The target is N-(5'-phosphoribosyl)anthranilate isomerase from Bacillaceae.

Target sequence: MVLPKLKYCGIRNECDLKLVSHSLNQYVGFIFAESKRKVSPLDVRKWLEQVKMSNKKLVAVFVNPSLDEIKEAFKEVHFDVIQFHGNESVDFIKKVKALYSTEVWKALHHHSQTLNEMDVYKEIVDGYVIDSRTKNEWGGTGKSFDWNAVPAYIEFSTSHQKACFIAGGVNKDNILRLIDLKPDGIDLSSGIEENEQKAAHKIEELEERVLQHVKLS

Starting nanobody, numbered sequentially along the chain: QVQLVESGGGLVQAGASLRLSCAASGSSFLGNVILEGWYRQAPGKQRELVAAISSTGRWINYADSVKGRFTISRDRAKNMVYLQMNSLKPEDTAVYYCNFYYYTDDGTANSWGQGTQVTVSS

The predicted pose of the binder on its target:
């Protein structure tokens, strides 16, 4: 059985960081863009001084940042990955890669043009994060997102030697179905949260499902 | 690649105890471990899971036949995995193998030791 790597994203405080530092994930994500999960680079540095993160990779998530915003984040913390989730141009990403030797991922929403968008970035990024959730997908479909398109995103990414992470509405009830599609990684945020913070019991339930699945396979 | 060496097997009487040890060495990839475990294979049978523990330590699984008698544990600092086997029965006779399941650059892999014989006489 090939188990996708796990990314736990949207860490908001030291307690969240402690919890995920002792969890199954390989990646930890910090959001520096406007959102309810936004953090400052200085706070992240302070938490990392208190929490040991052996063998976990740090991901900085931005939406249309200035070059200065990226520089300020890297002044405080060395990130292993930069994730761009906005409309960042190829030329902007090239400038960033000239300054930092980190991996760069482009996050894209699932829609009819997603493969065309992936093609735009294929020469400059190291991987993709495809969010299959739309703003209205909670409105009664019974699905978090349509994973029927996921095999096409994986095939595109593999054929261009890029990583493919899948995000959007992943939780303990659906993660095994996504694991069976064999993306390179799975990105979780709200599915491991309760009351707007990471929840130990949700992480434990999710990880129990994953580990039981690997054992039985 | 991770190298695993088992020790602690032997011949014992029914009802006795043994402690198996597995030393892991040779690779910095030990930080990518998902599961650590013990399997066994009796003559003429397929290899079966005995006990497994997750890299976090919070998930532990035992085969039904050994629950309450065997305990898996580990020492992360020394890269050691242990199997305490109490109240041994003749049906526990098998070659016991240490296994690490871990991430690689492009997937996952298993590493196995060469095994240690446990023989329980009635």
């Amino acid at each position: 059985m090939v188990l996708p790597k796990l990314k736990y994203c949207g860490i908001r405080n030291e307690c969240d960081l402690k919890l995920v530092s002792h969890s199954l994930n390989q990646y930890v994500g910090f959001i520096f863009a406007e959102s309810k999960r936004k953090v400052s680079p200085l706070d992240v540095r302070k938490w990392l001084e208190q929490v040991k993160m052996s063998n976990k990779k740090l991901v900085a998530v931005f939406v249309n940042p200035s070059l200065d915003e990226i520089k300020e984040a890297f002044k405080e913390v060395h990130f292993d990955v930069i994730q761009f989730h906005g409309n960042e141009s190829v030329d902007f990403i090239k400038k960033v890669k000239a300054l930092y030797s980190t991996e760069v991922w482009k996050a894209l929403h699932h829609h009819s043009q997603t493969l065309n968008e992936m093609d735009v970035y294929k020469e400059i990024v190291d991987g993709y994060v495809i969010d299959s959730r739309t703003k209205n997908e909670w409105g009664g479909t019974g699905k978090s997102f349509d994973w029927n398109a996921v095999p096409a995103y994986i095939e595109f990414s593999t054929s261009h030697q890029k990583a493919c992470f899948i995000a959007g509405g992943v939780n303990k009830d659906n993660i095994l179905r996504l694991i069976d599609l064999k993306p390179d990684g799975i990105d979780l945020s709200s599915g491991i949260e309760e009351n707007e913070q990471k929840a130990a019991h949700k992480i434990e339930e999710l990880e129990e499902r994953v580990l039981q699945h690997v054992k039985l396979s | 690649q991770v190298q695993l060496v088992e020790s602690g097997g032997g011949l014992v009487q029914a009802g006795a105890s043994l402690r198996l040890s597995c030393a892991a060495s040779g690779s910095s990839f030990l930080g990518n471990v998902i599961l650590e475990g013990w399997y066994r294979q009796a003559p003429g049978k397929q290899r079966e899971l005995v006990a497994a523990i997750s890299s976090t330590g919070r998930w532990i699984n035992y085969a039904d036949s050994v629950k309450g008698r065997f305990t898996i544990s580990r020492d992360r600092a020394k890269n050691m995995v242990y199997l305490q086997m109490n109240s041994l029965k003749p049906e526990d006779t098998a070659v016991y193998y240490c296994n690490f399941y871990y991430y690689t650059d492009d997937g996952t892999a298993n590493s196995w030791g060469q095994g240690t014989q446990v023989t329980v006489s009635s």

Every structure and every verdict on binding here is predicted, not measured.

## Candidate 1: I34L

We begin with I34L in the nanobody's CDR1, and the calculation disfavors it. Isoleucine rests against the target's L3, whereas leucine leans on target L24 instead. The two side chains differ only in branching, so shape seems to matter here. The starting design remains the running best.

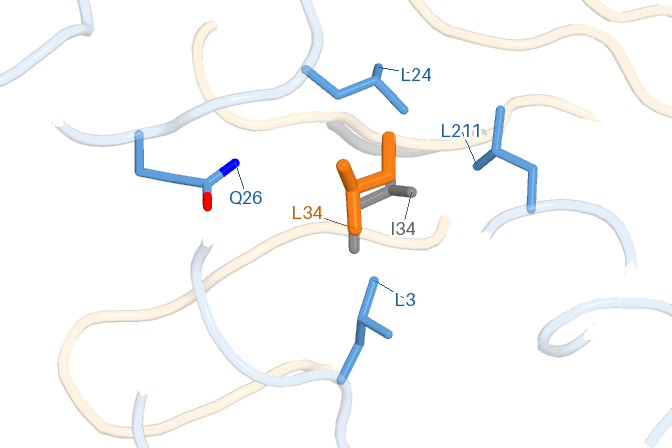
I34L near target L3, L24, Q26 and L211, with the old side chain gray, the new one orange and target residues blue. Throughout, dashed lines are the polar contacts of just the one model drawn; the text counts only contacts that most of the models share.

## Candidate 2: T56R and Y103F

Next come T56R in CDR2 and Y103F in CDR3, a strongly disfavored pair. Beforehand, T56 sits against target S23 and L24, while Y103 lies along target L3, P4, K5 and Q26, hydrogen bonding to Q26 and the P4 backbone. Afterward, the nanobody cannot be placed reliably. Arginine's bulk or the missing tyrosine hydroxyl could be responsible.

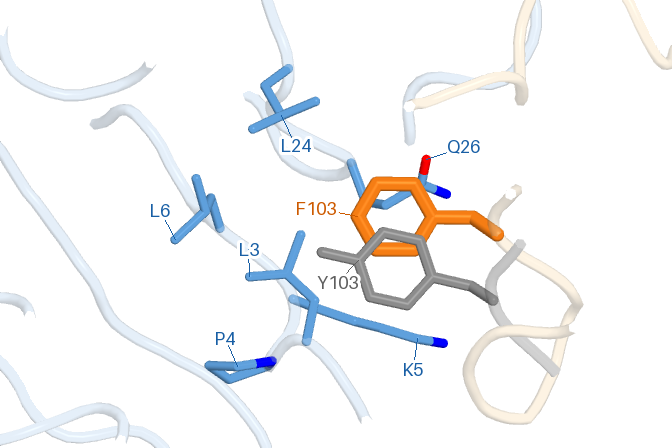
Y103F among target L3, P4, K5 and Q26.

## Candidate 3: F29D and N110D

Now take F29D in CDR1 with N110D in CDR3. The calculation favors them, and both enter the running best. Neither position holds a consistent contact with the target before or after, so the contacts don't explain the gain.

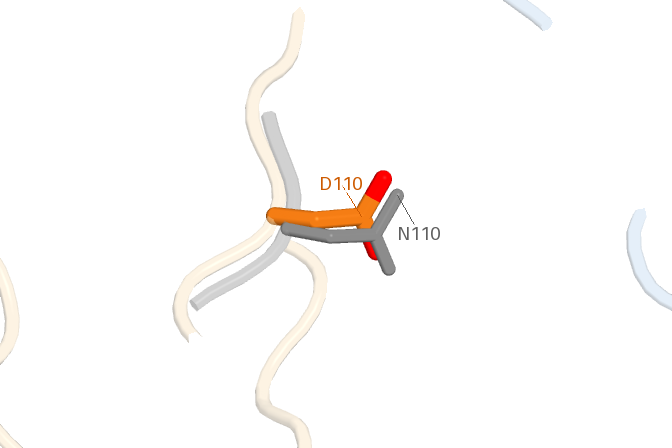
N110D, with no target residue near enough to draw.

## Candidate 4: R58N and Y103W

Combining R58N in CDR2 with Y103W is strongly disfavored. Arginine makes a salt bridge to target E207 and a hydrogen bond to the backbone of H22; the shorter, neutral asparagine only grazes H22. Tryptophan covers the same target residues as tyrosine but drops the hydrogen bonds to P4 and Q26. Both sites lose polar interactions, and either loss may matter.

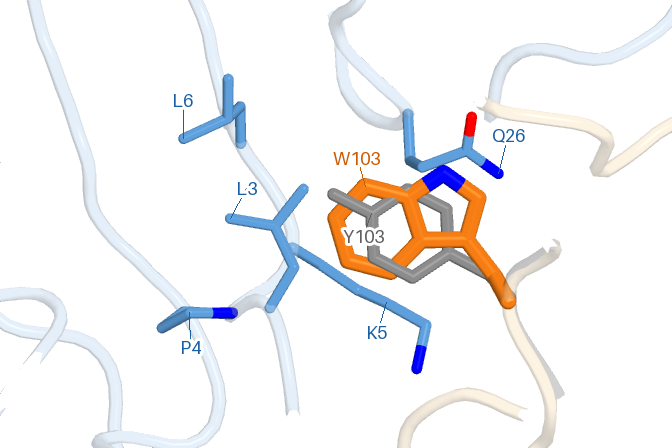
Y103W beside target L3, P4, K5 and Q26.

## Candidate 5: G31T and T104E

Here we have G31T in CDR1 and T104E in CDR3, which the calculation disfavors. Threonine at 31 makes fuller contact with target N55 than glycine does. At 104, however, the backbone hydrogen bond to target K5 disappears, and glutamate forms no salt bridge despite its complementary charge. That lost bond may outweigh the added packing.

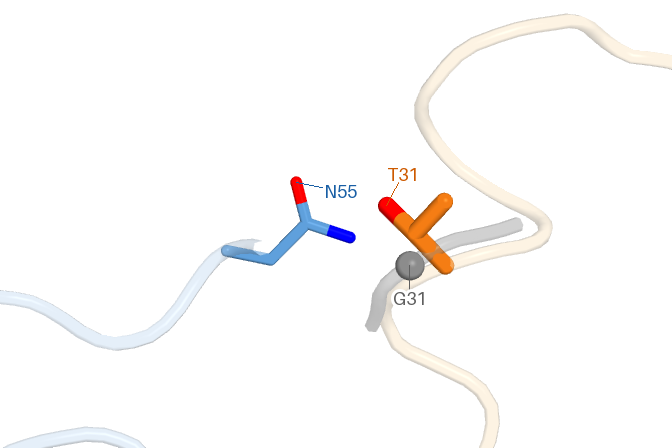
G31T next to target N55.

## Candidate 6: Y103L

What about Y103L alone? It is strongly disfavored, and no dependable binding arrangement emerges. Leucine has neither the flat ring that lies along target L3, P4, K5 and Q26 nor a hydroxyl for hydrogen bonding. Because nothing else changes, we can infer that this tyrosine anchors the modelled interface.

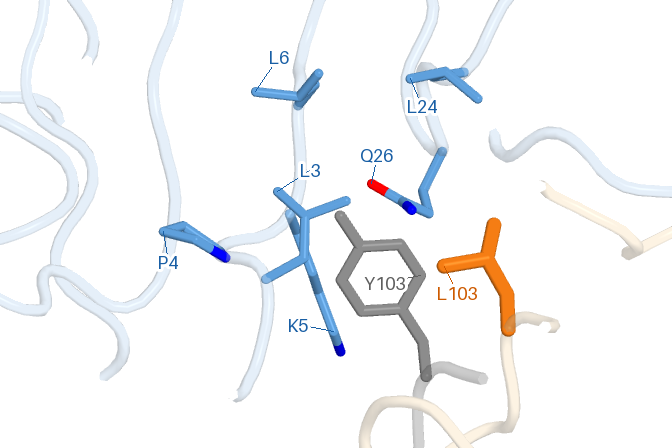
Y103L with target L3 through L6, L24 and Q26.

## Candidate 7: W59F

Moving to CDR2, we try W59F, and it is favored. Tryptophan lies against the target's helical E208, L211, Q212 and K215. Phenylalanine keeps E208 and L211 and trades the others for L216.

Elsewhere, binder N61 also reaches L216 and Y101 settles against target L3, although T104 loses its backbone bond to target K5. The smaller ring may let the nanobody fit more snugly around the hydrophobic L216. We carry F59 forward.

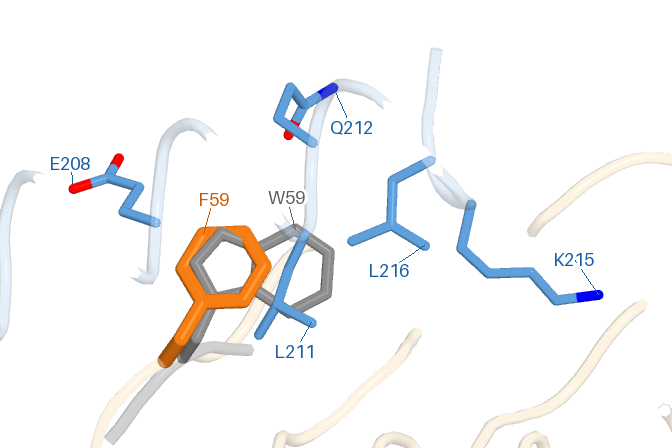
W59F against target E208, L211, Q212, K215 and L216.

## Candidate 8: L35V and T108W

With L35V in CDR1 and T108W in CDR3, the design is strongly disfavored. In the running best, L35 touches target L211, K215 and L216, and T108 touches target L3. The mutant has no trustworthy placement. Valine may be too short to reach the helix, or tryptophan too large beside L3; we can't separate the two.

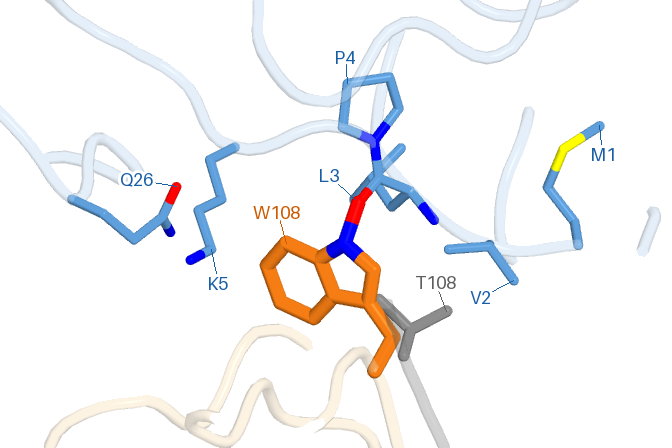
T108W near target M1 through K5 and Q26.

## Candidate 9: S55M

The single CDR2 mutation S55M is strongly disfavored by the calculation. Serine only brushes target L24, and methionine presses against it. But binder T56 loses L24, while L35 and A52 lose target L216. Despite new contacts with target E204 and K5, the longer side chain seems to disturb more useful packing than it adds.

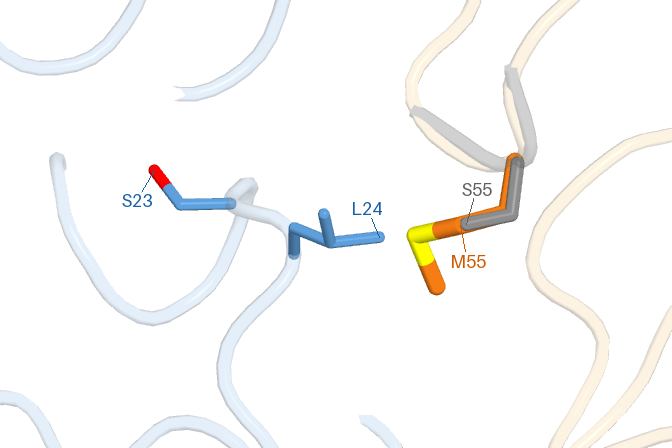
S55M beside target S23 and L24.

## Candidate 10: F59M and N99D

Pair F59M with N99D in CDR3, and the calculation is essentially indifferent, so the running best stands. Methionine meets target E208, L211 and L216 just as phenylalanine does. Aspartate turns a glancing contact with target K215 into a salt bridge, while binder L35 loses target L211. These effects may cancel, or each may be small.

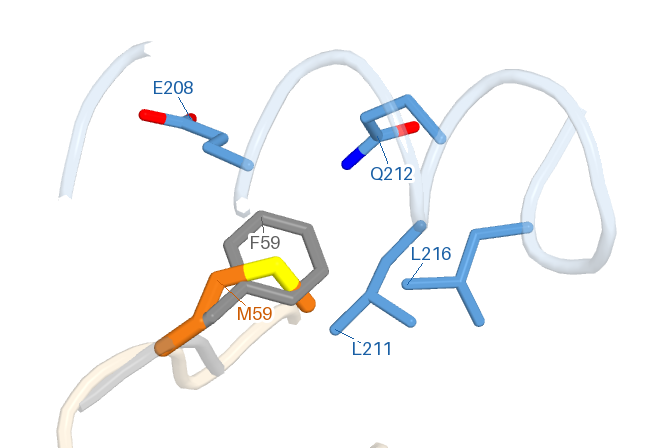
F59M facing target E208, L211, Q212 and L216.

## Candidate 11: G31E and Y101L

G31E together with Y101L in CDR3 comes out strongly disfavored. Glutamate preserves the backbone hydrogen bond to target N55 and adds packing there. Tyrosine at 101 hydrogen bonds to the target backbone at M1 and L3 and nestles against L3, V214 and K215, whereas leucine merely skims V214. Binder F59 and N61 also lose target L216. Removing the tyrosine looks the likelier cause.

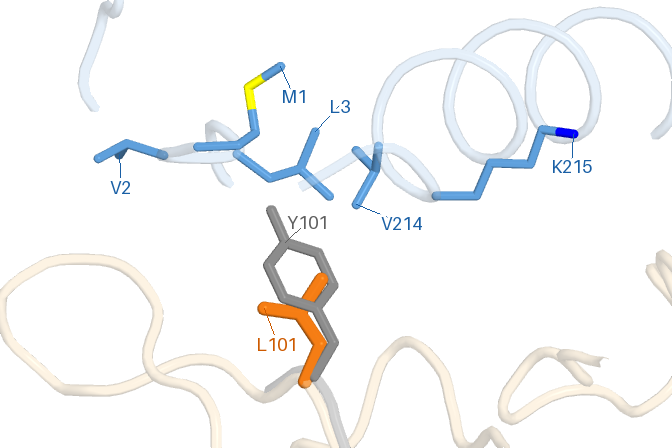
Y101L among target M1, V2, L3, V214 and K215.

## Candidate 12: T56V and Y101M

Next are T56V and Y101M, and the calculation strongly disfavors them. Valine keeps target S23 and L24 but lets go of H22. Methionine retains only target V214, without tyrosine's hydrogen bonds. Binder L35, L49 and A52 all lose target L216, though new contacts form with K215 and K5. Again, a hydrophobic side chain seems insufficient at 101, but T56V may contribute.

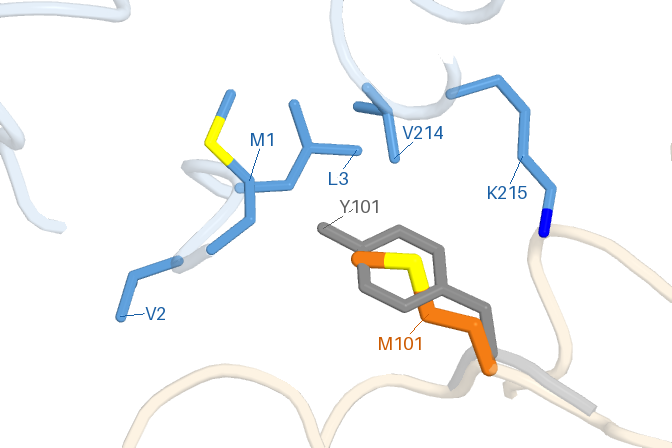
Y101M near target M1, V2, L3, V214 and K215.

## Candidate 13: I34L and R58K

Now I34L returns alongside R58K. The pair is favored and joins the running best. Leucine this time reaches both target L3 and L24, where isoleucine meets only L3. Arginine at 58 by now makes only faint contacts, and lysine settles against target E204.

Binder N61 gains a hydrogen bond to target Q212, and T104 and D105 gain backbone bonds to target K5, although some packing against L211 and L3 goes. Since I34L alone is disfavored earlier, its effect may depend on its surroundings, or R58K may supply the gain.

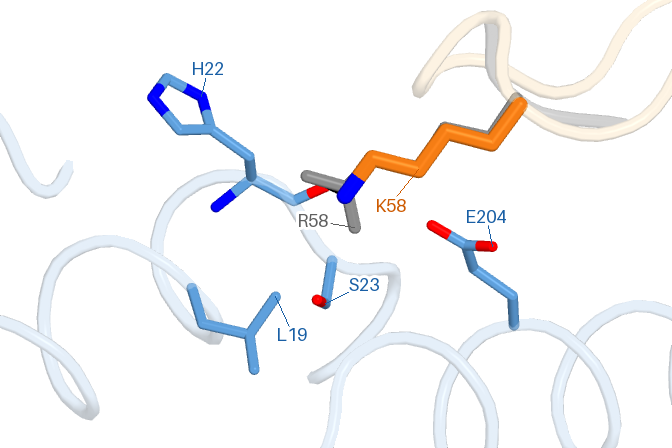
R58K with target L19, H22, S23 and E204.

## Candidate 14: L34I and S55K

Suppose we make the reversal L34I and add S55K. The result is strongly disfavored. Isoleucine keeps target L3 and L24, but lysine finds no lasting partner, giving up serine's light touch on L24. Binder L35, L49 and A52 lose target L216, despite gains at L211 and Q212. This echoes S55M and suggests that long side chains fit poorly at 55, though the reversal could also matter.

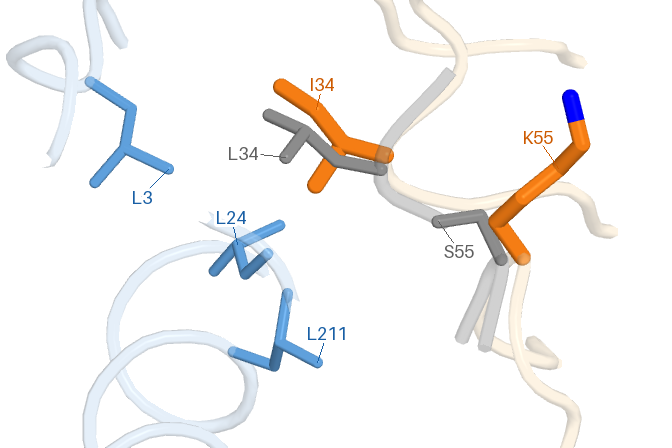
L34I and S55K with target L3, L24 and L211.

## Candidate 15: F59L and Y103H

F59L with Y103H is disfavored by the calculation. Leucine holds target E208 and L211 but misses L216. Histidine keeps much of tyrosine's packing and the bond to the target's P4 backbone, and adds hydrogen bonds to Q26 and the L3 backbone. Meanwhile binder A52 loses L216, and N61 loses its bond to target Q212. The cost may therefore lie along the helix.

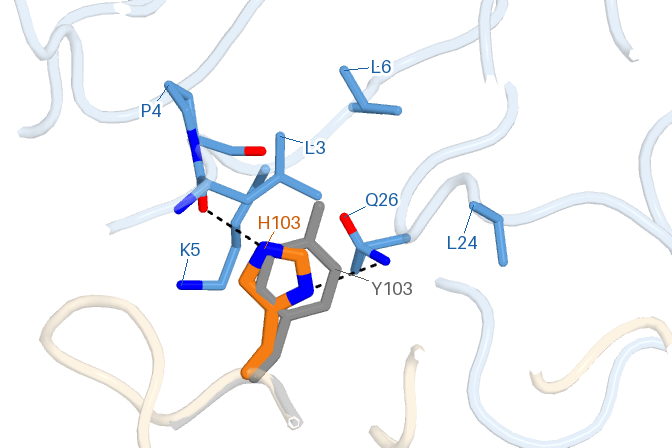
Y103H beside target L3, P4, K5 and Q26.

## Candidate 16: L34I and K58F

When L34I accompanies K58F, the design is strongly disfavored. Isoleucine keeps target L3 but loses L24, and phenylalanine only grazes target H22 and E204. The hydrogen bonds from binder N61, T104 and D105 vanish, although L35 regains target L211. An uncharged ring plausibly suits the acidic E204 less well than lysine, but either mutation could be responsible.

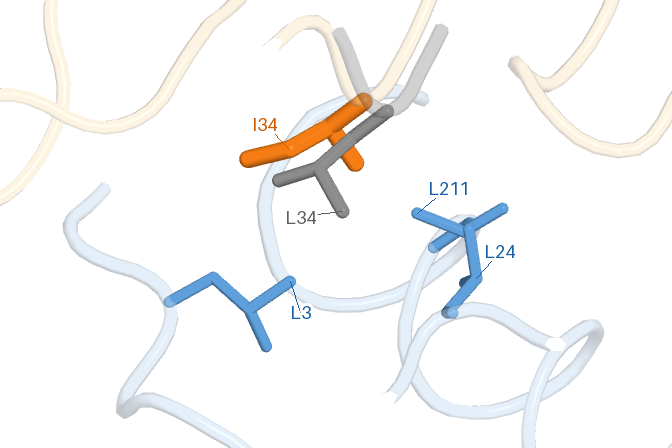
L34I near target L3, L24 and L211.

## The overall best and its lessons

The best design is candidate 13, which carries F29D, I34L, R58K, W59F and N110D. The calculation strongly favors it over the start, and its interface is predicted with confidence.

Its sequence: QVQLVESGGGLVQAGASLRLSCAASGSSDLGNVLLEGWYRQAPGKQRELVAAISSTGKFINYADSVKGRFTISRDRAKNMVYLQMNSLKPEDTAVYYCNFYYYTDDGTADSWGQGTQVTVSS

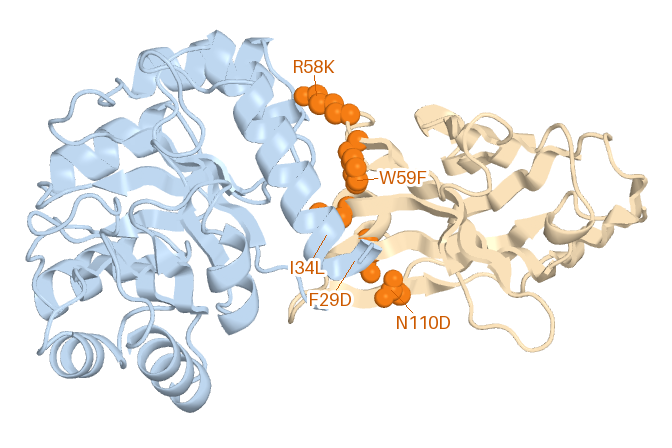
The final complex, with the target pale blue, the nanobody pale orange and side chains that differ from the start as orange spheres.

So what does this target want? The predictions favor a binder that holds both ends of its chain. In CDR3, they favor tyrosines that combine packing with hydrogen bonds to the target backbone: Y103 lies along target L3 to K5, and Y101 links M1 and L3 with V214 and K215. Binder T104, D105 and T108 add hydrogen bonds along that N-terminal stretch. Polar N99 and acidic D110 engage target K215, the latter through a salt bridge not seen when it is introduced.

At the C-terminal helix, the predictions favor hydrophobic cover for target L216 from binder L35, A52, F59 and framework L49. Phenylalanine is preferred to tryptophan at 59, and methionine may be tolerated. Leucine at 34, spanning target L3 and L24, is favored together with lysine at 58, beside target E204.

The predictions argue against long side chains at 55, purely hydrophobic replacements for either tyrosine and probably uncharged residues at 58, though much of that evidence comes from paired mutations. They also warn against gaining a local contact at the expense of the packing around target L216.